# Nanobody edits at a helix and strand surface of small nuclear ribonucleoprotein E

The target was small nuclear ribonucleoprotein E from saccharomyceta, a subunit of the spliceosomal Sm ring. Its site comprised a helical face, a neighbouring stretch of strands and a loop. All structures and binding effects below were computed, and are plausible estimates rather than measurements.

Target sequence: MTGRGGGGGGGRRVLLPPINMIFKLLQTNSTVSIWLYEQIAIRIEGKIRGFDEFMNLVIDDAIEVGQVTKTNETETRRPLGRILLKGDNVSLIQSLSG

Starting nanobody: QVQLQESGGGLVQAGGSLRLSCAASGRTSSLQLMGWFRQAPGKEREFVAAISTGVGTSYDADSVKGRFAISRDNAKNTVYLQMNSLKPEDTAVYYCAAARFYTNDFSVKSADYWGQGTQVTVSS

The two are predicted to dock like this:
């Protein structure tokens, strides 16, 4: 018993290092979908080109993707070019194709 | 708040080898990228090699490919540039550089910190 975990009853996963996942997405030139804190009407799609220790991201070929809602039955897409996305606004990063 | 100190430069005959070192101190946990640039007299400072401070993946300029290798010692916050098969055109001041921002295109403009430089002179 090394402090945490309370006796390991359920088998616990070690947290993945978030920076390693971002690095991998950058290296593989993956197109990602980025979900935003407190903003469910849009997501950002694009390619990660840079990052720092706070997980601020430079995104190339960024697209604002308006989500389907009860009042909008089709997604919308608006090109944004290259953007900086502040890390504290990011809730999820999802690879779309690799 | 990061200081970089190079060492290992000097005079070497063509075909020889040198290993440069760059020790980083200060707020090094903020660094995502470290690398080497060089500047020959009368020329622009040019990229040589870079290595990520996390995963340790590296990349280098075409002009040194196969001859130079960048590596790093995480425990010491030190990067090395092993220079083999040196040519007179490799003569330059070599600068260590570091950045808080990872990129696959390390440039003079993207570097946040610089060392003072160490002279490498390759005689024929």
């Amino acid at each position: 018993m090394t402090g945490r975990g309370g006796g390991g009853g359920g088998g616990r996963r070690v947290l993945l290092p978030p920076i390693n996942m971002i690095f991998k997405l950058l290296q593989t030139n993956s197109t990602v979908s980025i979900w935003l804190y407190e903003q469910i009407a849009i997501r950002i799609e694009g390619k990660i080109r840079g990052f720092d220790e706070f997980m601020n991201l430079v995104i190339d070929d960024a697209i604002e993707v308006g989500q389907v809602t009860k009042t909008n039955e089709t997604e919308t897409r608006r090109p944004l070019g290259r953007i900086l996305l502040k890390g504290d606004n990011v809730s999820l990063i999802q690879s779309l194709s690799g | 708040q990061v200081q970089l100190q190079e060492s290992g430069g000097g005079l070497v005959q063509a075909g020889g080898s040198l290993r440069l070192s760059c020790a980083a101190s200060g707020r090094t946990s903020s660094l995502q990228l470290m690398g080497w640039f060089r500047q020959a007299p009368g020329k622009e400072r040019e990229f040589v090699a870079a290595i990520s401070t996390g995963v340790g993946t590296s990349y280098d300029a075409d002009s040194v490919k196969g001859r130079f290798a960048i590596s790093r010692d995480n425990a010491k916050n030190t990067v090395y540039l092993q220079m083999n098969s040196l040519k007179p055109e490799d003569t330059a001041v070599y600068y260590c550089a570091a950045a808080r921002f990872y990129t696959n295109d390390f440039s003079v403009k993207s570097a946040d910190y610089w060392g003072q430089g160490t002279q490498v002179t390759v005689s024929s």

Residues were numbered sequentially along each chain, not by an antibody scheme. The target's helical face presented F23, L26 and Q27, its strands R49 to D52, N56, V58 and L84, and its loop E53.

In the starting binder, CDR1 met target E53 through R27 and S30, and target D52 through Q32. CDR2 residues V55 and T57 lay against target F23, while CDR3 placed F101 on the strands and Y102 between strand and helix. Each variant was made from the reference, the best design up to that point, and compared with it.

## The acidic edge around target E53

S29A in CDR1 left predicted binding essentially unchanged. Serine and alanine both only grazed target E53, so the hydroxyl probably contributed little. The starting design remained the reference.

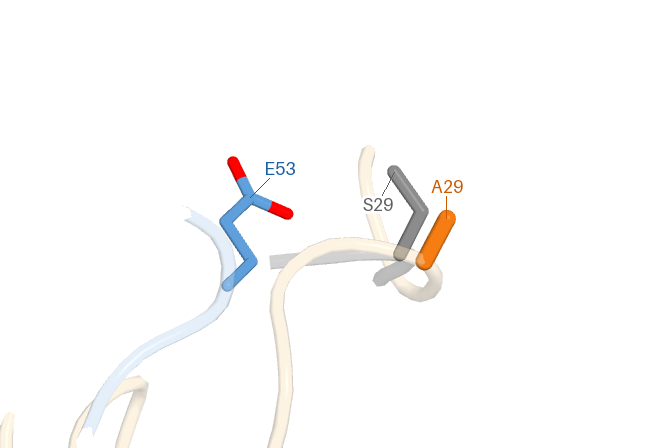
S29A beside target E53, with the old side chain gray, the new one orange and target residues blue. In every panel, a dashed line is a polar contact in that particular model; only those that persist from model to model count as bonds in the text.

R100F in CDR3 reduced predicted binding. Both residues made only marginal contact with target F51, D52 and E53, so the contacts did not explain the loss. A hydrophobic ring may have been poorly suited to this acidic edge.

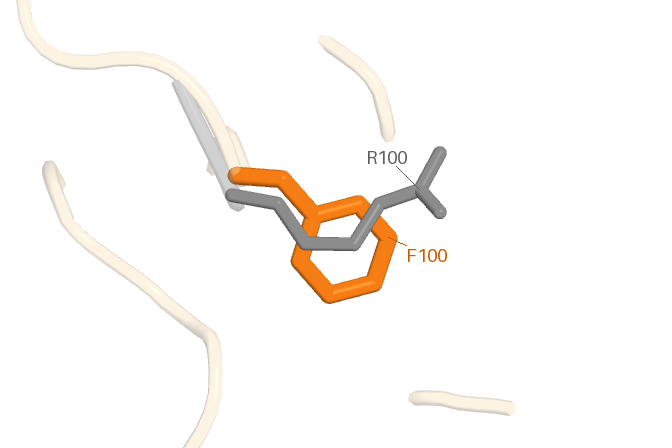
R100F, with no target residue near enough to be drawn.

## The helix–strand junction and the flanking loops

With Y102D, predicted binding fell sharply. Binder Y102 had nestled against target F23, L26 and F51 and formed a backbone-to-backbone hydrogen bond with F51. The variant could not be placed reliably, plausibly because a short, charged side chain could not cover this hydrophobic patch.

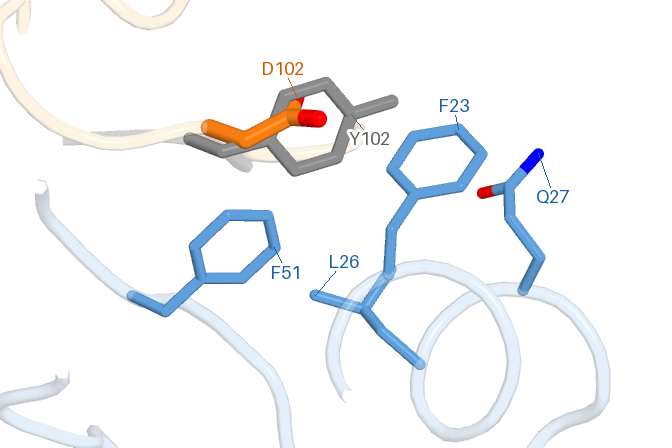
Y102D laid onto the earlier pose, with target F23, L26, Q27 and F51.

The pair S52R and Y102W was far inferior by the score, and its pose was uncertain. Binder S52 in CDR2 had only brushed target F23. Both replacements were larger and may have crowded the helix, but their effects could not be separated.

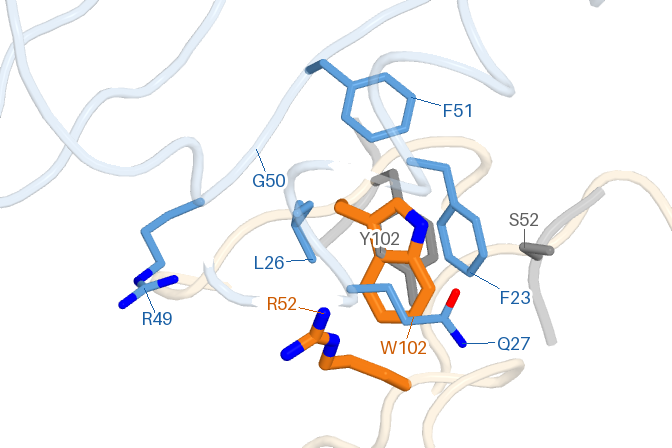
Y102W and S52R with target F23, L26, Q27 and R49 to F51.

Combining S30T with S52G reduced predicted binding. Binder S30 had made a backbone hydrogen bond to target E53, but the variant gave no dependable pose for comparison. Either a branched residue in CDR1 or added flexibility in CDR2 might have disturbed the loops.

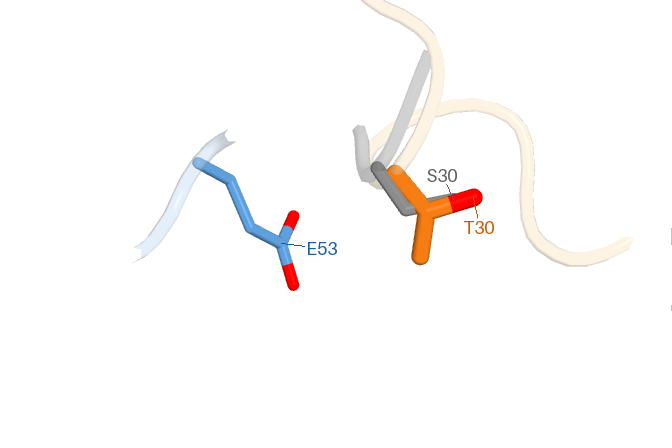
S30T beside target E53.

R100E made no appreciable difference to predicted binding and was not kept. Glutamate stayed as peripheral to target F51, D52 and E53 as arginine, while binder V55 gained contact with target N20. Since charge reversal was tolerated and phenylalanine was not, a flexible polar side chain may have mattered more than its charge.

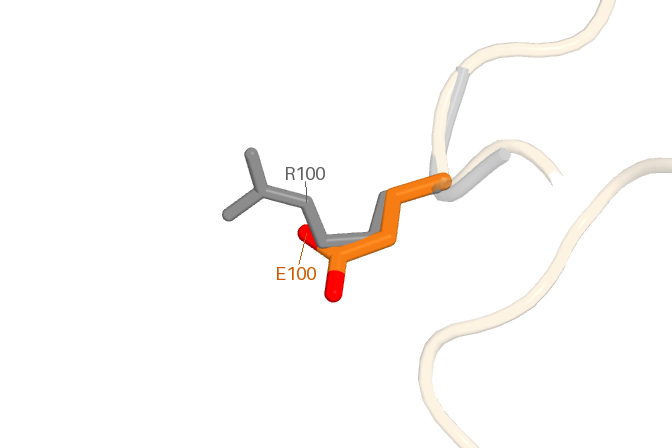
R100E, with no target residue within drawing range.

S30R together with R100P greatly reduced predicted binding. No reliable pose showed what became of the hydrogen bond from binder position 30 to target E53. Arginine added bulk to CDR1 and proline would have restricted the CDR3 backbone, and either could have been responsible.

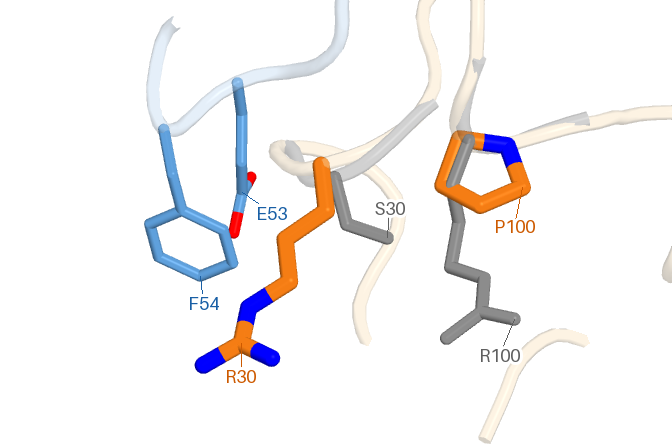
R100P and S30R laid onto the earlier pose, with target E53 and F54.

Y102F was far inferior by the score. Although it removed only a hydroxyl from the ring that lay against target F23, L26 and F51, the binder could no longer be positioned with confidence. Aromatic character alone thus seemed insufficient, and the polar tip probably mattered too.

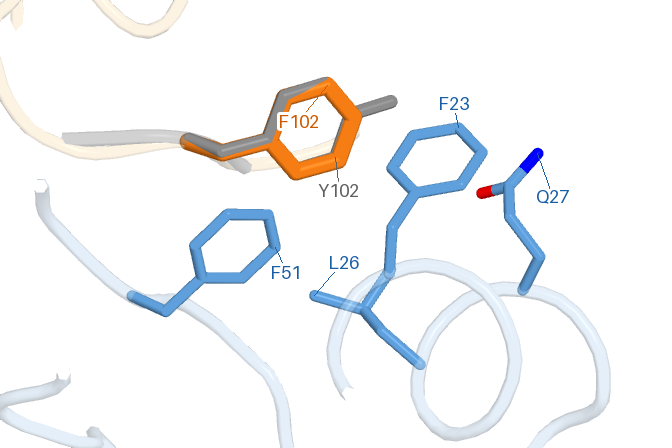
Y102F laid onto the earlier pose, with target F23, L26, Q27 and F51.

Predicted binding dropped steeply with R100V and F101Y, again without a trustworthy pose. Binder F101 had covered target G50, F51, D52 and V58. An added hydroxyl may have fitted that surface poorly, although the hydrophobic residue at binder position 100 was an equally possible cause.

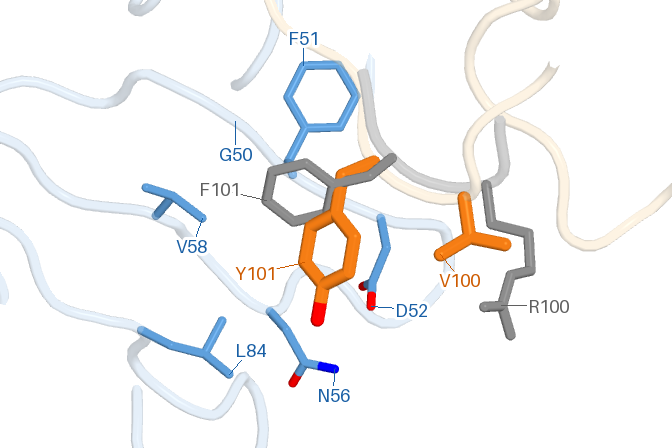
F101Y and R100V with target G50 to D52, N56, V58 and L84.

S30G improved predicted binding and became the reference. The backbone hydrogen bond to target E53 was lost, leaving only a glancing contact, so the gain was not explained by new contacts at this position. Glycine may have let CDR1 adopt a less strained shape.

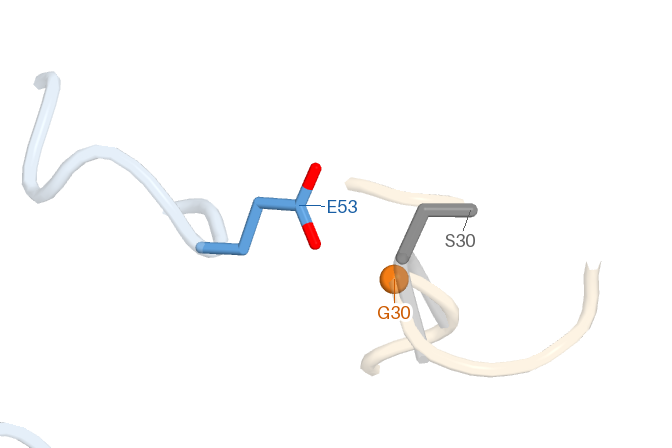
S30G beside target E53.

## CDR3 across the strands and target Q27

F101W with N104S reduced predicted binding. Tryptophan kept contact with target G50 and D52 but lost F51 and V58. Binder N104 had hydrogen-bonded to target Q27 in the reference, whereas the shorter serine only skimmed target L26 and R49. Either loss could have contributed.

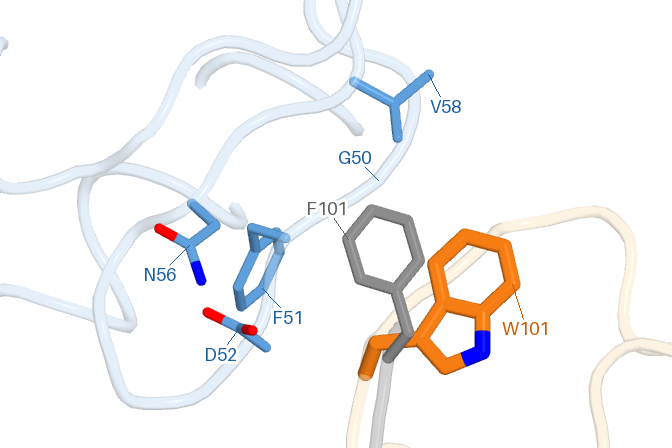
F101W with target G50 to D52, N56 and V58.

The F101L and Y102N variant was far inferior by the score. Leucine reached only target G50 and F51. Asparagine retained target F23 and F51, including the backbone bond, but lost L26 and the hydrogen bond that binder Y102 made to target Q27 in this reference. That bond offered a possible explanation for the earlier sensitivity to the hydroxyl.

The pose also shifted, and binder N104 exchanged its bond to target Q27 for contact with L26. New contacts from binder V55 to target N20 and from binder T103 to the backbone of target R49 evidently did not compensate.

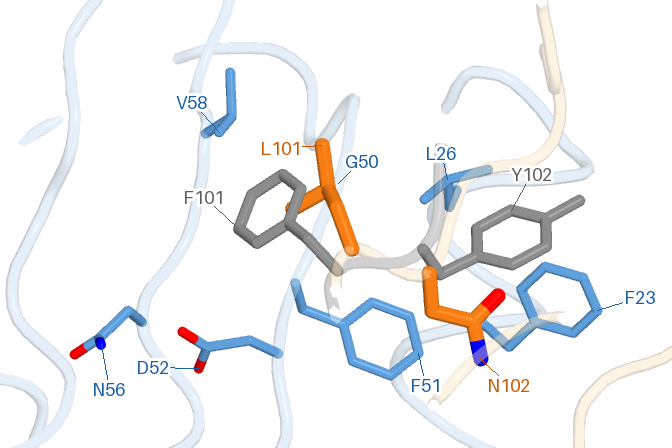
Y102N and F101L with target F23, L26, G50 to D52, N56 and V58.

T103E reduced predicted binding. Like threonine, glutamate only grazed target R49 and formed no salt bridge despite the opposite charges. The contacts gave no clear reason for the decline.

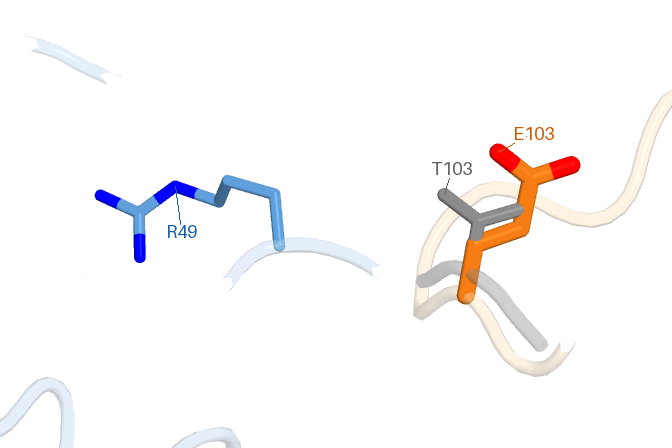
T103E beside target R49.

G30S with N104K was inferior by the score. Serine restored the backbone bond to target E53. Lysine lay along target L26 and Q27 and bonded to the Q27 backbone, replacing the bond made by asparagine. Because G30S undid an earlier gain, the loss could not be assigned to lysine.

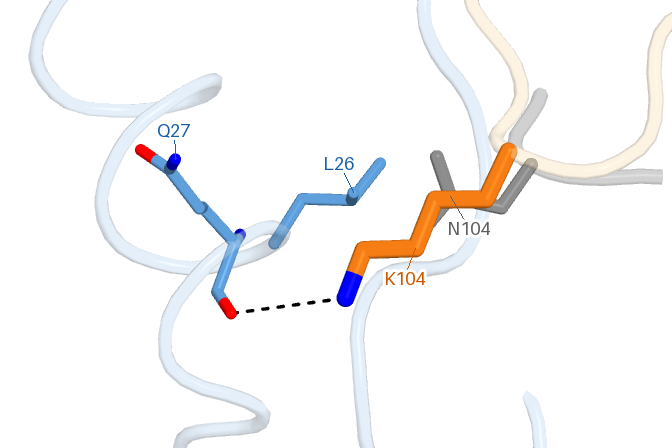
N104K with target L26 and Q27.

## CDR2 and CDR3 along the helix and strands

V55N and F101M together improved predicted binding, and both were carried forward. Asparagine met target F23 as valine had. Methionine kept target G50, F51 and V58 but gave up D52, and binder N104 gained contact with target L26. A flexible hydrophobic chain may have let CDR3 settle more closely, but neither edit was tested alone.

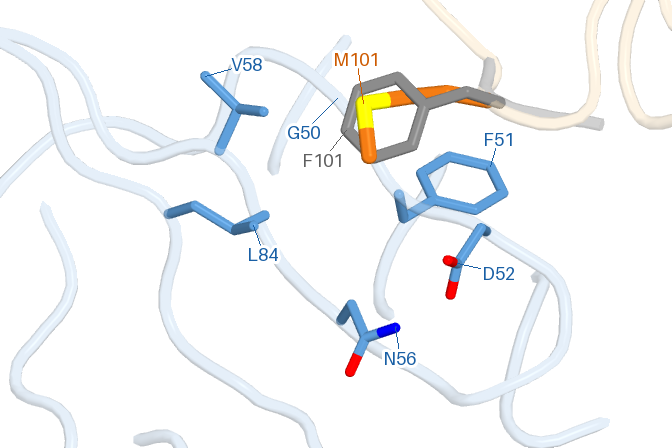
F101M with target G50 to D52, N56, V58 and L84.

N104H caused a large reduction in predicted binding. Asparagine had rested on target L26 and hydrogen-bonded to Q27, whereas histidine was only loosely in touch with L26 and R49. Its rigid ring probably could not reproduce the amide's geometry. Added contacts from binder S52 to target F23 and binder M101 to target D52 did not offset this.

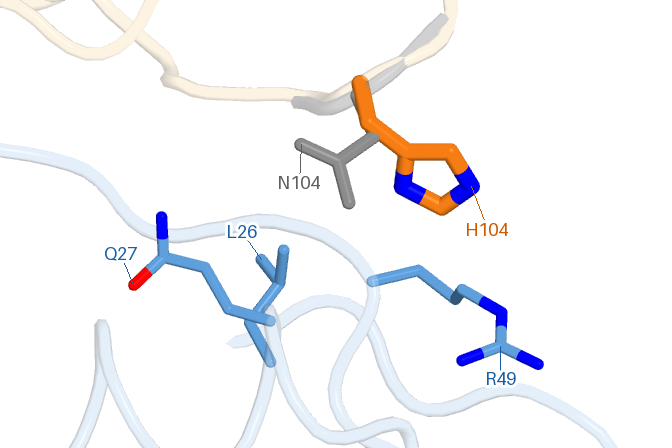
N104H with target L26, Q27 and R49.

T57F in CDR2 was superior by the score and became the reference. Threonine had contacted only target F23, while phenylalanine spanned F23 and Q27. The pose shifted and binder N55 lost its contact with target F23, suggesting that the larger ring had taken over coverage of this part of the helix.

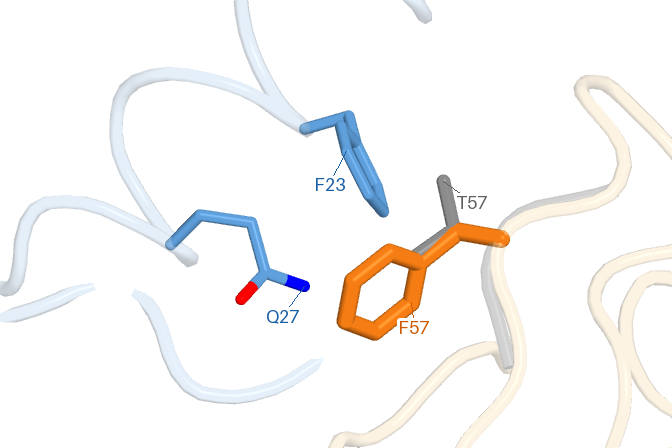
T57F with target F23 and Q27.

With T103L, predicted binding was reduced. Threonine had sat lightly beside target R49 and G50, whereas leucine pressed against target V58. Binder S52 and N55 gained target F23, and binder M101 traded target G50 for D52. However, binder Y102 and N104 both lost their hydrogen bonds to target Q27, so the new hydrophobic contact may have pulled CDR3 out of place.

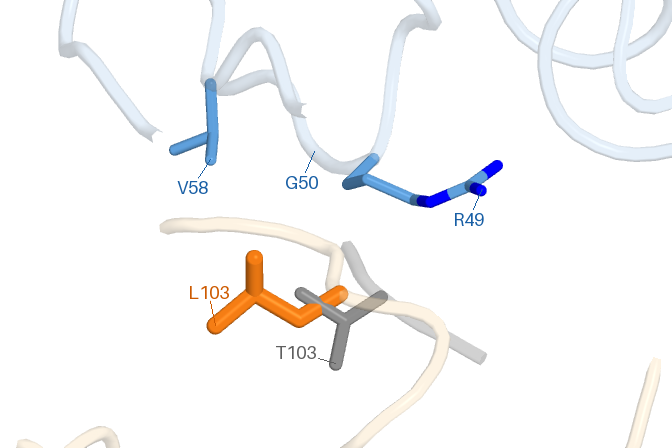
T103L with target R49, G50 and V58.

## The resulting interface

The best design carried S30G, V55N, T57F and F101M. Its predicted binding was greatly improved over the start, and its interface was modelled with confidence.

Final nanobody: QVQLQESGGGLVQAGGSLRLSCAASGRTSGLQLMGWFRQAPGKEREFVAAISTGNGFSYDADSVKGRFAISRDNAKNTVYLQMNSLKPEDTAVYYCAAARMYTNDFSVKSADYWGQGTQVTVSS

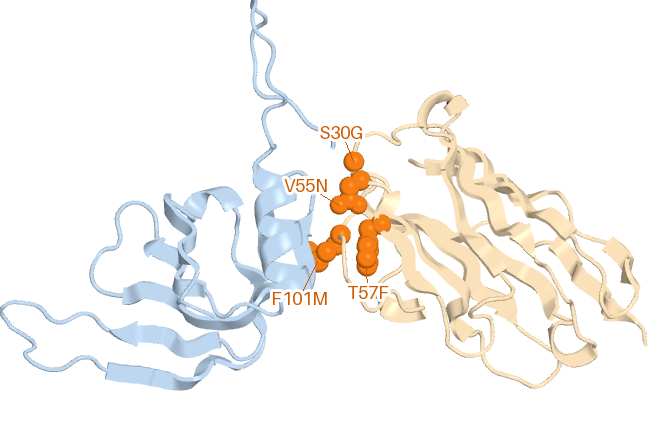
The final complex, with the target pale blue, the binder pale orange and side chains that differ from the start as orange spheres.

The predictions favored tyrosine at binder position 102, covering target F23, L26 and F51 and hydrogen-bonding to both Q27 and the F51 backbone. They favored a small amide at 104 for target L26 and Q27, and an aromatic ring at 57 for target F23 and Q27. Position 101 suited a hydrophobic side chain over target G50, F51 and V58, with methionine preferred only in combination with V55N. Binder Q32 maintained contact with target D52.

At the margins, the predictions favored glycine at binder position 30, a flexible charged residue at 100 and threonine at 103. They argued against replacing binder Y102, putting a ring at 100 or 104, or placing glutamate or leucine at 103. Extra contacts were not worth seeking when they came at the cost of the hydrogen bonds to target Q27.